The target is a methyl-accepting transducer domain-containing protein from unclassified Nitrosomonadales.

Target sequence: MLTEAGEAVTKSSHGVNDIAASVGEQSLASNEIARNVEKIAQMSEENHAALESNTGGILRLEHLANELQAAAGRFKV

Starting binder sequence: SPGELAARLLEEPAPEPFQQIDRQIAREREAVAALRRAIERHGGDNPAYQAILAAAERHASDIVSLLESQRSRLRRRIDRVRSS

Predicted starting complex, target first:
Amino acid sequence: MLTEAGEAVTKSSHGVNDIAASVGEQSLASNEIARNVEKIAQMSEENHAALESNTGGILRLEHLANELQAAAGRFKV
Amino acid sequence: SPGELAARLLEEPAPEPFQQIDRQIAREREAVAALRRAIERHGGDNPAYQAILAAAERHASDIVSLLESQRSRLRRRIDRVRSS
Repeated sequence: MLTEAGEAVTKSSHGVNDIAASVGEQSLASNEIARNVEKIAQMSEENHAALESNTGGILRLEHLANELQAAAGRFKV
Repeated sequence: SPGELAARLLEEPAPEPFQQIDRQIAREREAVAALRRAIERHGGDNPAYQAILAAAERHASDIVSLLESQRSRLRRRIDRVRSS
């Protein structure tokens, strides 16, 4: 009776220790994953700026080409 | 002339706009790869982690596609100026 209860308590204590170790490992994993997700979110703002800058560059090239063509047309002789 | 401007842009190795697009694509791919490695190290079967990875992969794929489209638009504008 007492020996069986003592063994049950010991087994339960090992199970609690195993759960605590598993929880600790999950907490570390969650932090690393969260940092990577945060980096990806930060890059989303950089992506918006990059996409806008590229579009602006393409439009500026188009505008310059149109201006040069118009200027050439004004010197017809 | 527009043709001369386009030619100057094409003579330089990977003009700055092309270099910046390529760097951004590389950063997108590396960020997802780092997240994948972190999930694999810490129990990749977790459904919540797998859902996060799938969303990040889809987001990165969309951004890379937009950047590649801009790269193609830039190339076509340069070529059109050269051929006119």

All structures and binding effects described here come from computation, and none is an experimental measurement.

## Mutant 1: P2S, H59N

The double substitution P2S and H59N scores about level with the starting design, which remains the parent. In the binder's first helix, Pro2 rests against target Leu68, whereas Ser2 hydrogen-bonds to target Glu67. In its second helix, His59 only grazes target Ile40 and Ser44, and Asn59 grazes Ile40 alone. Neither position appears to contribute much in this pose.

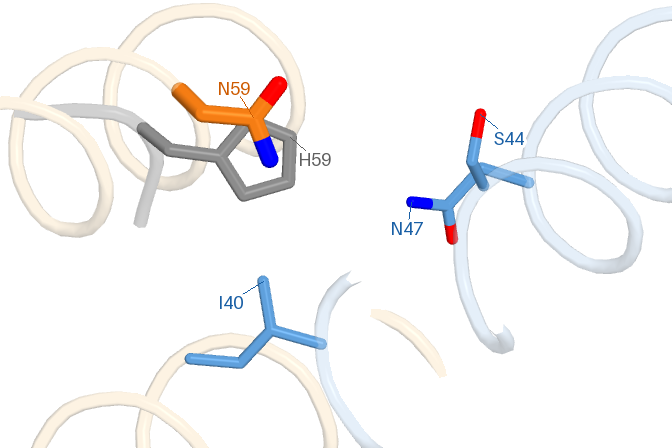
H59N near target Ile40, Ser44 and Asn47, with the old side chain in gray, the new one in orange and target residues in blue. In every panel, a dashed line is a polar contact in that particular model; the text follows the consensus of the predictions, so the two can differ.

## Mutant 2: A38Y, Y49F, I63Y

Together, A38Y, Y49F and I63Y are predicted to diminish binding and are dropped. In the parent, Ala38 meets target Glu32, Tyr49 meets target Ile33, and Ile63 meets target Asn47. The mutant cannot be placed reliably on the target. The two new tyrosines may be too bulky for their sites, but the individual effects cannot be separated.

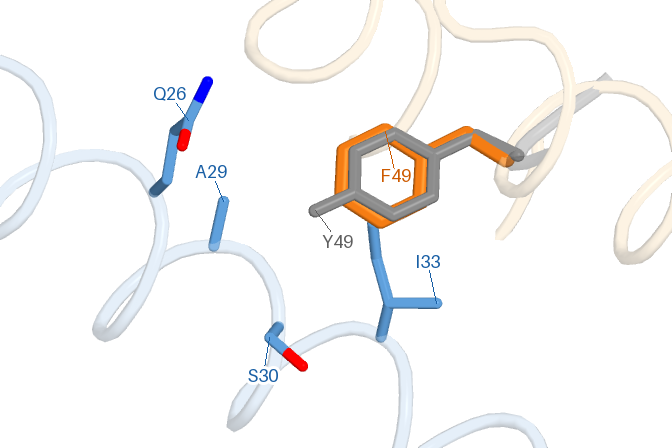
Y49F overlaid on the parent's pose, beside target Gln26, Ala29, Ser30 and Ile33.

## Mutant 3: Q24F, L35A, L67V

The mutant carrying Q24F, L35A and L67V scores below the parent and is discarded. Binder Leu35 originally nestles among target Ile33, Asn36, Val37 and Ile40, while binder Leu67 contacts target Leu51 and binder Gln24 skims target Asn47. No dependable binding mode emerges for the mutant. Shortening both leucines plausibly removes hydrophobic packing, although Phe24 could also contribute.

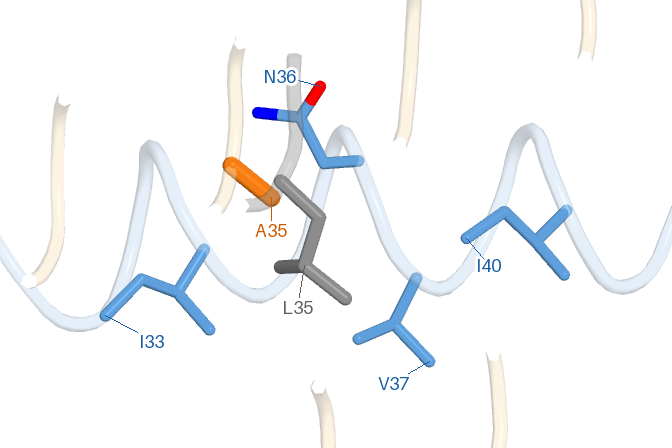
L35A overlaid on the parent's pose, among target Ile33, Asn36, Val37 and Ile40.

## Mutant 4: L35W

On its own, L35W is predicted to diminish binding, so binder Leu35 stays. The leucine fits between target Ile33, Asn36, Val37 and Ile40, but with tryptophan the arrangement of the complex becomes uncertain. Both side chains are hydrophobic, which suggests that shape matters here and that the rigid indole is too large.

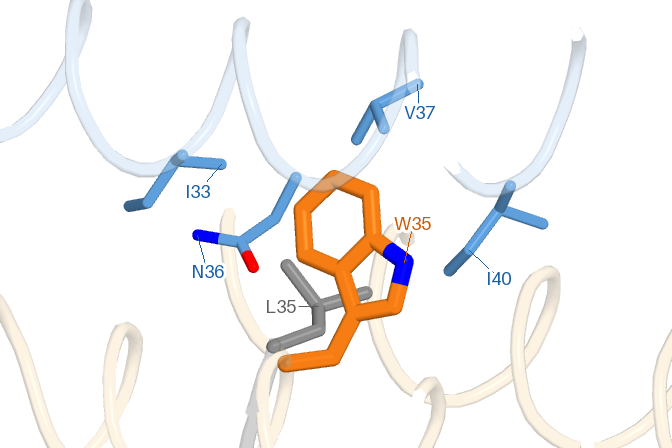
L35W superimposed on the parent's pose, with target Ile33, Asn36, Val37 and Ile40.

## Mutant 5: Y49V

Y49V scores below the parent and is not retained. Binder Tyr49 lies against target Ile33, and no trustworthy placement is found once it becomes valine. The short, branched side chain probably cannot reach the nonpolar surface that the aromatic ring covers.

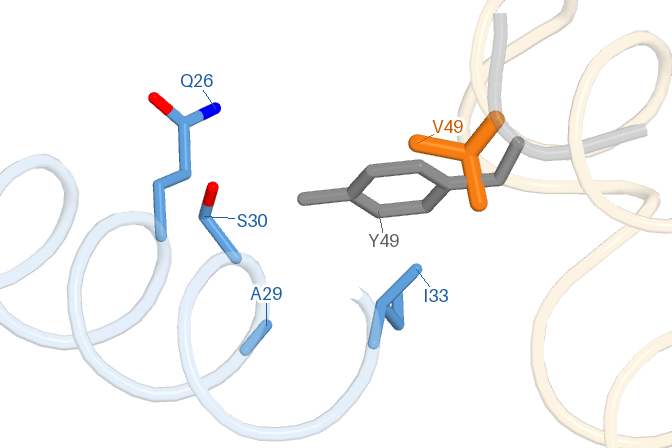
Y49V superimposed on the parent's pose, near target Gln26, Ala29, Ser30 and Ile33.

## Mutant 6: L67F

The single substitution L67F is predicted to boost binding, and this mutant becomes the parent. Where binder Leu67 contacts only target Leu51, Phe67 keeps that contact and extends to target Asn47 and Ala50. The small side chain of Ala50 likely leaves room for a flat ring to settle against the target helix and bury more surface.

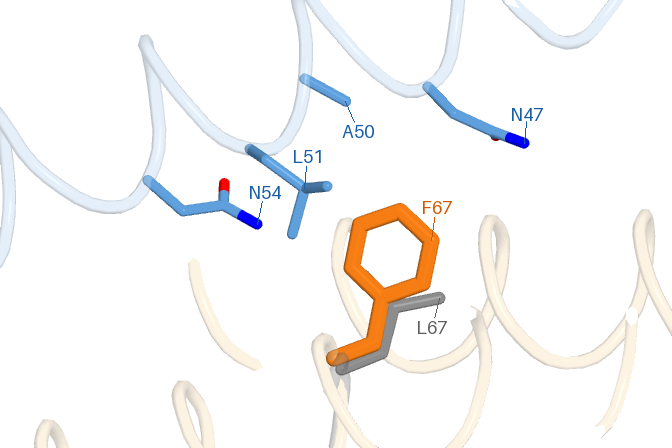
L67F with target Asn47, Ala50, Leu51 and Asn54, the previous binder overlaid on the new pose.

## Mutant 7: E28Y, H42N, Y49L

Combining E28Y, H42N and Y49L gives a mutant that scores below the parent and is set aside. In the parent, Glu28 contacts target Met43 and hydrogen-bonds to target Asn47, His42 hydrogen-bonds to target Glu32, and Tyr49 covers target Ile33. The mutant's contacts are unresolved. Losing the ring at position 49 is a candidate cause, consistent with Y49V, but the other substitutions may share responsibility.

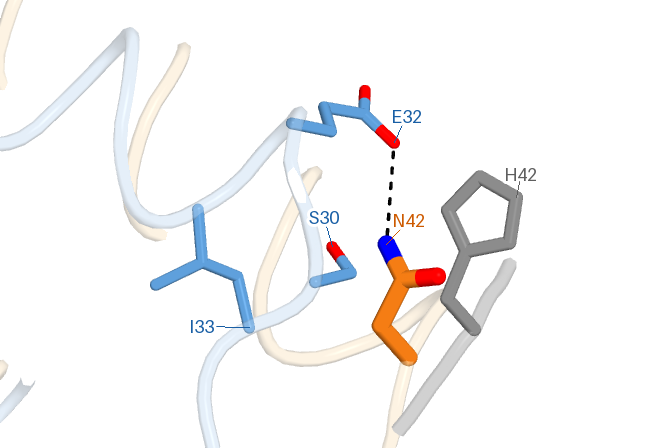
H42N beside target Ser30, Glu32 and Ile33.

## Mutant 8: Q70M

With Q70M alone, the binder scores far below the parent, and Gln70 is kept. This binder glutamine hydrogen-bonds to target Asn54, Thr55 and the backbone of Leu51, while pressing against target Leu51, Asn54 and Ile58. The mutant has no well-defined pose. Methionine is similar in length but lacks the amide donor and acceptor, so the hydrogen-bond network is probably what makes this position so sensitive.

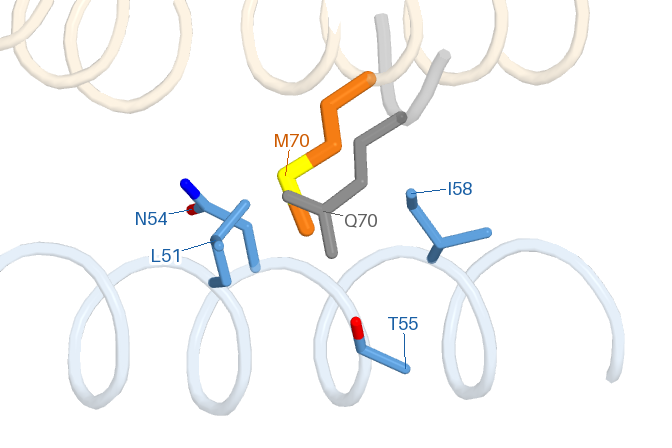
Q70M among target Leu51, Asn54, Thr55 and Ile58.

## Mutant 9: L9Q, I21K, F67Y

L9Q, I21K and F67Y are jointly predicted to diminish binding sharply, and none is adopted. The parent sets Leu9 against target Leu61, Ile21 loosely beside target Asn54, and Phe67 across target Asn47, Ala50 and Leu51. Each substitution adds a polar or charged group that may be costly to bury, although the mutant's placement is too uncertain to show this.

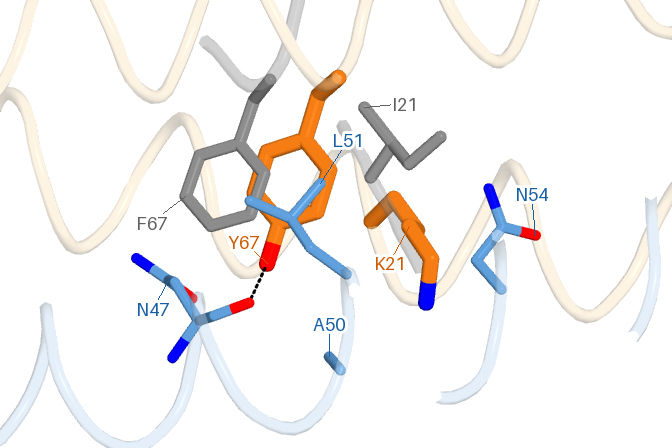
F67Y and I21K near target Asn47, Ala50, Leu51 and Asn54.

## Mutant 10: A34H

A34H leaves predicted binding essentially unchanged, and the parent stands. Alanine and histidine at binder position 34 both make only glancing contact with target Asn36. Binder Phe67 loses its contact with target Asn47 at no evident cost. The histidine seems to sit at the rim, where it finds no useful partner.

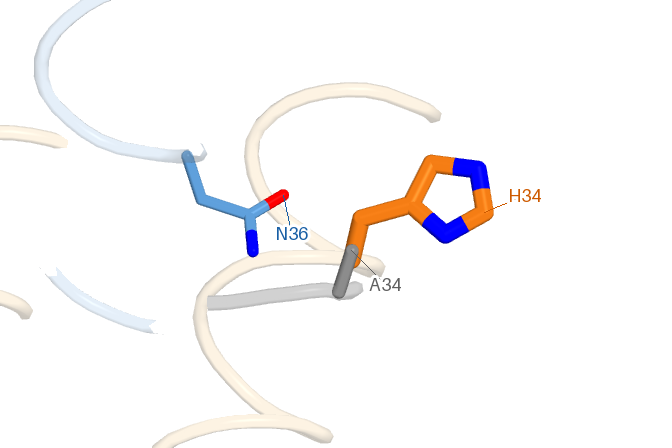
A34H next to target Asn36.

## Mutant 11: L9V, I21V, A38R

The combination of L9V, I21V and A38R scores far below the parent and is rejected. Binder Ala38 sits close against target Glu32 and Ile33, binder Leu9 meets target Leu61, and binder Ile21 brushes target Asn54. Arginine could in principle pair with Glu32, but no credible complex results. Crowding at position 38 and the shorter reach of the valines are both possible explanations.

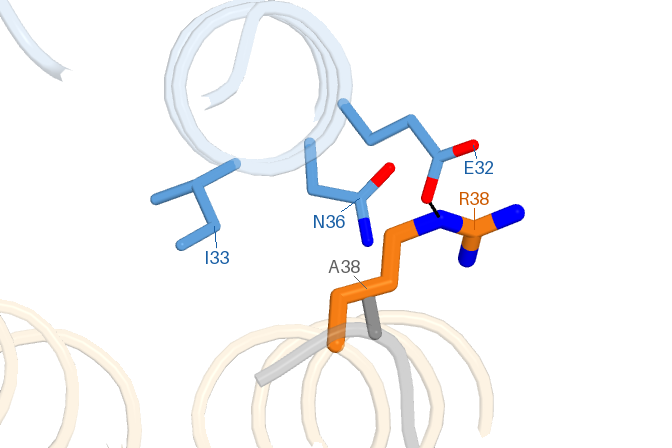
A38R with target Glu32, Ile33 and Asn36.

## Mutant 12: E28T, N46R

The pair E28T and N46R scores above the parent, and both substitutions are carried forward. Binder Thr28 preserves the hydrogen bond that Glu28 makes to target Asn47, but gives up the contact with target Met43. In the binder's loop, Asn46 has no consistent partner, and Arg46 just reaches target Gln26.

Elsewhere, binder His59 gains a hydrogen bond to target Ser44, binder Gln24 loses one to target Asn54, and binder His42 loses its packing against target Glu32. The gain may reflect a closer fit around target Ser44, but it cannot be assigned to either substitution.

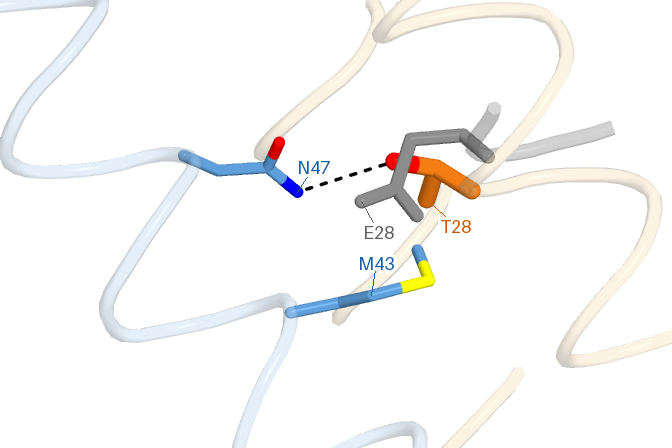
E28T beside target Met43 and Asn47.

## Mutant 13: A34I

Introducing A34I is predicted to diminish binding, so the parent keeps Ala34. Like the alanine, binder Ile34 only skims target Asn36, and the contacts do not explain the loss. One possibility is that a β-branched residue suits this helix less well than alanine or histidine.

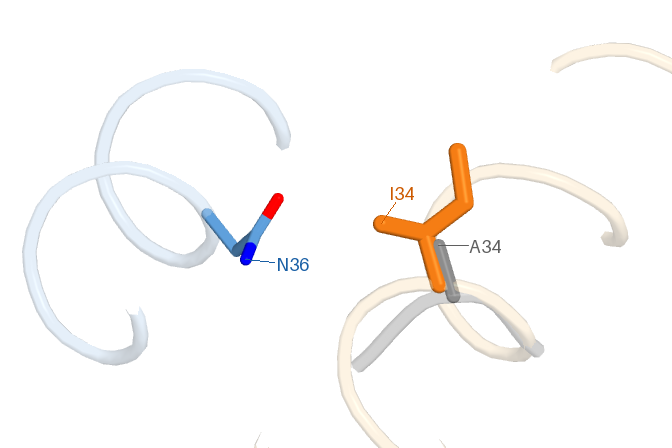
A34I near target Asn36, with the parent overlaid on the mutant's pose.

## Mutant 14: T28S, H42N

T28S with H42N scores on a par with the parent, which is retained. Binder Ser28 hydrogen-bonds to target Asn47 as threonine does. Binder Asn42 reproduces the histidine's contact with target Ala29 and its hydrogen bond to target Glu32, and binder Arg80 newly meets target Ala65. Both substituted sites appear to accept a smaller polar residue that preserves the hydrogen bond.

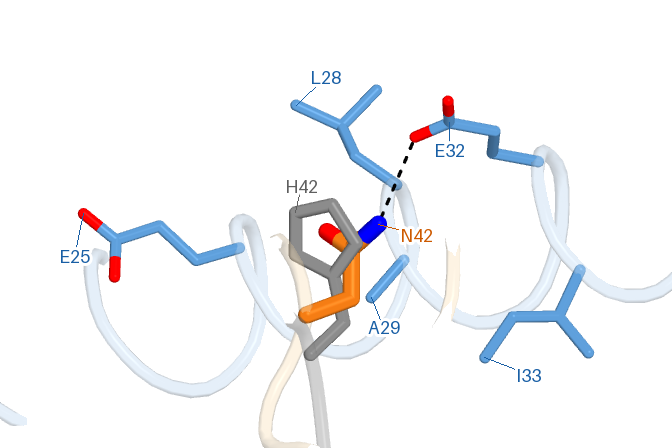
H42N with target Glu25, Leu28, Ala29, Glu32 and Ile33.

## Mutant 15: V32W, I39F, I63G

The substitutions V32W, I39F and I63G are predicted to diminish binding greatly and are not kept. In the parent, Val32 lightly touches target Ile40, Ile39 rests on target Ile33, and Ile63 rests on target Asn47. The mutant settles into no clear binding mode. The two aromatics may overfill the hydrophobic patch, while glycine removes a side chain and may destabilize the binder's second helix.

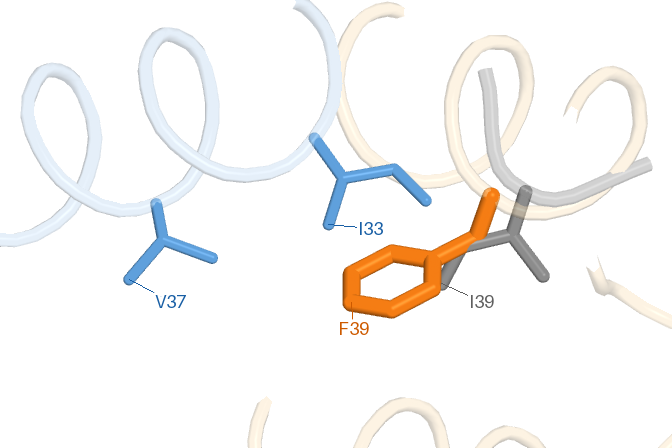
I39F overlaid on the parent's pose, beside target Ile33 and Val37.

## Mutant 16: H42N, H59N, F67R

A binder with H42N, H59N and F67R scores below the parent and does not replace it. Binder Arg67 has no stable partner, whereas Phe67 covers target Asn47, Ala50 and Leu51, and the pose shifts. Binder residue 59 leaves target Ser44 for the distant Ser12, Ser13 and Val16. Binder residue 42 still hydrogen-bonds to target Glu32 but trades Ala29 for Ser30 and Ile33.

Although new contacts form elsewhere, binder Gln70 loses its hold on target Leu51, and binder Arg73 leaves target Ile58. F67R is the likeliest cause, since the other two substitutions each appear in a neutral mutant, but it is not tested alone.

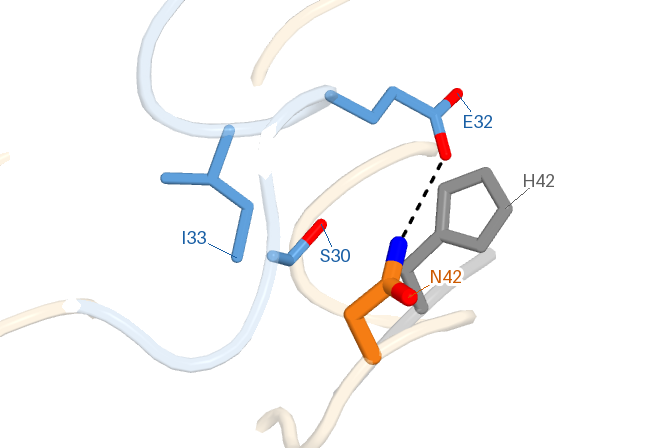
H42N near target Ser30, Glu32 and Ile33, with the parent superimposed on the mutant's pose.

## Mutant 17: P17V, Q24P, I63Q

Made together, P17V, Q24P and I63Q are predicted to boost binding, giving a new parent. Binder Val17 reaches target Leu61, where Pro17 has no lasting contact. Binder Ile63 simply leans on target Asn47, whereas Gln63 both contacts and hydrogen-bonds to target Ser44 and Asn47. Binder Pro24, like Gln24, only grazes target Asn47 and Ala50.

The pose shifts, bringing binder Pro2 onto target Ala72 and binder Ala6 and Leu9 onto target Leu68. Binder Leu74 leaves target Ile58, and binder Arg77 loses its salt bridge to target Glu62. An amide facing polar residues and a valine facing leucine are both plausible sources of the gain, though neither is isolated.

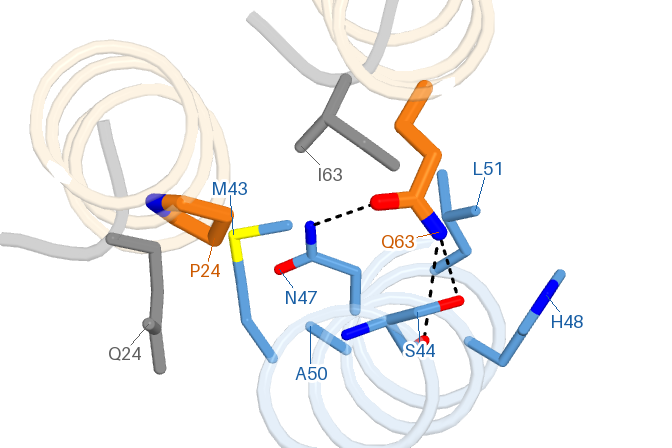
I63Q and Q24P with target Met43, Ser44, Asn47, His48, Ala50 and Leu51.

## Mutant 18: A31G, Y49F

After A31G and Y49F, predicted binding is about the same, and neither is adopted. Binder Gly31, like alanine, lies at the edge of contact with target Ile40 and Met43. Binder Phe49 retains the tyrosine's contact with target Ile33, and binder Ser84 gains a backbone hydrogen bond to target Lys76. Alongside Y49V, this suggests that position 49 depends on the ring rather than the hydroxyl.

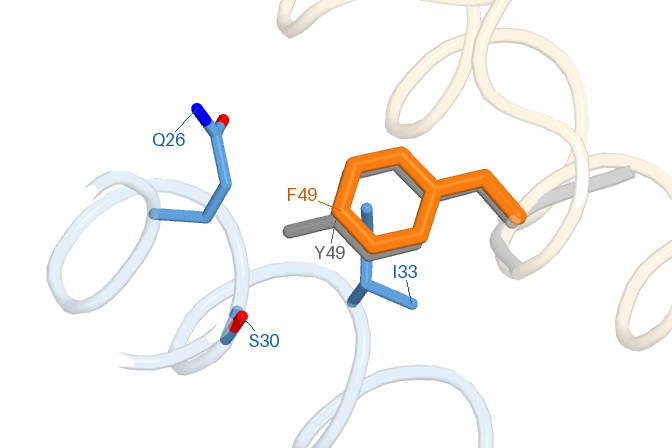
Y49F beside target Gln26, Ser30 and Ile33, with the parent overlaid on the mutant's pose.

## Final design

The best design is mutant 17, which scores far above the starting binder and has a confidently predicted interface. It carries P17V, Q24P, E28T, N46R, I63Q and L67F.

Final binder sequence: SPGELAARLLEEPAPEVFQQIDRPIARTREAVAALRRAIERHGGDRPAYQAILAAAERHASDQVSLFESQRSRLRRRIDRVRSS

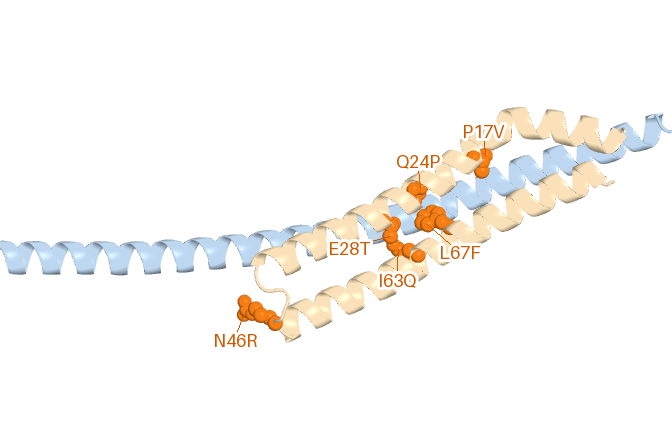
The final complex, with the target in pale blue, the binder in pale orange and side chains that differ from the start as orange spheres.

## What the target favors in a binder

The predictions favor a binder that matches the alternating nonpolar and polar patches along the target helix. The clearest preferences are an amide at binder position 70, hydrogen-bonded to target Asn54, Thr55 and the Leu51 backbone, and a phenyl ring at position 67, over target Ala50 and Leu51. The target patch from Ile33 to Ile40 favors a leucine-sized residue at binder position 35 and an aromatic ring at 49.

Evidence from combined substitutions is less direct. It supports threonine or serine at binder position 28 facing target Asn47, glutamine at 63 bridging target Ser44 and Asn47, and a hydrogen-bond donor at 42 facing target Glu32. Nonpolar residues at binder positions 9 and 17 suit target Leu68 and Leu61.

The predictions disfavor methionine at binder position 70, tryptophan at 35, valine at 49 and isoleucine at 34. More tentatively, they argue against bulky residues at 38, polar or charged groups at 67, and trimming the hydrophobic side chains that already meet the target.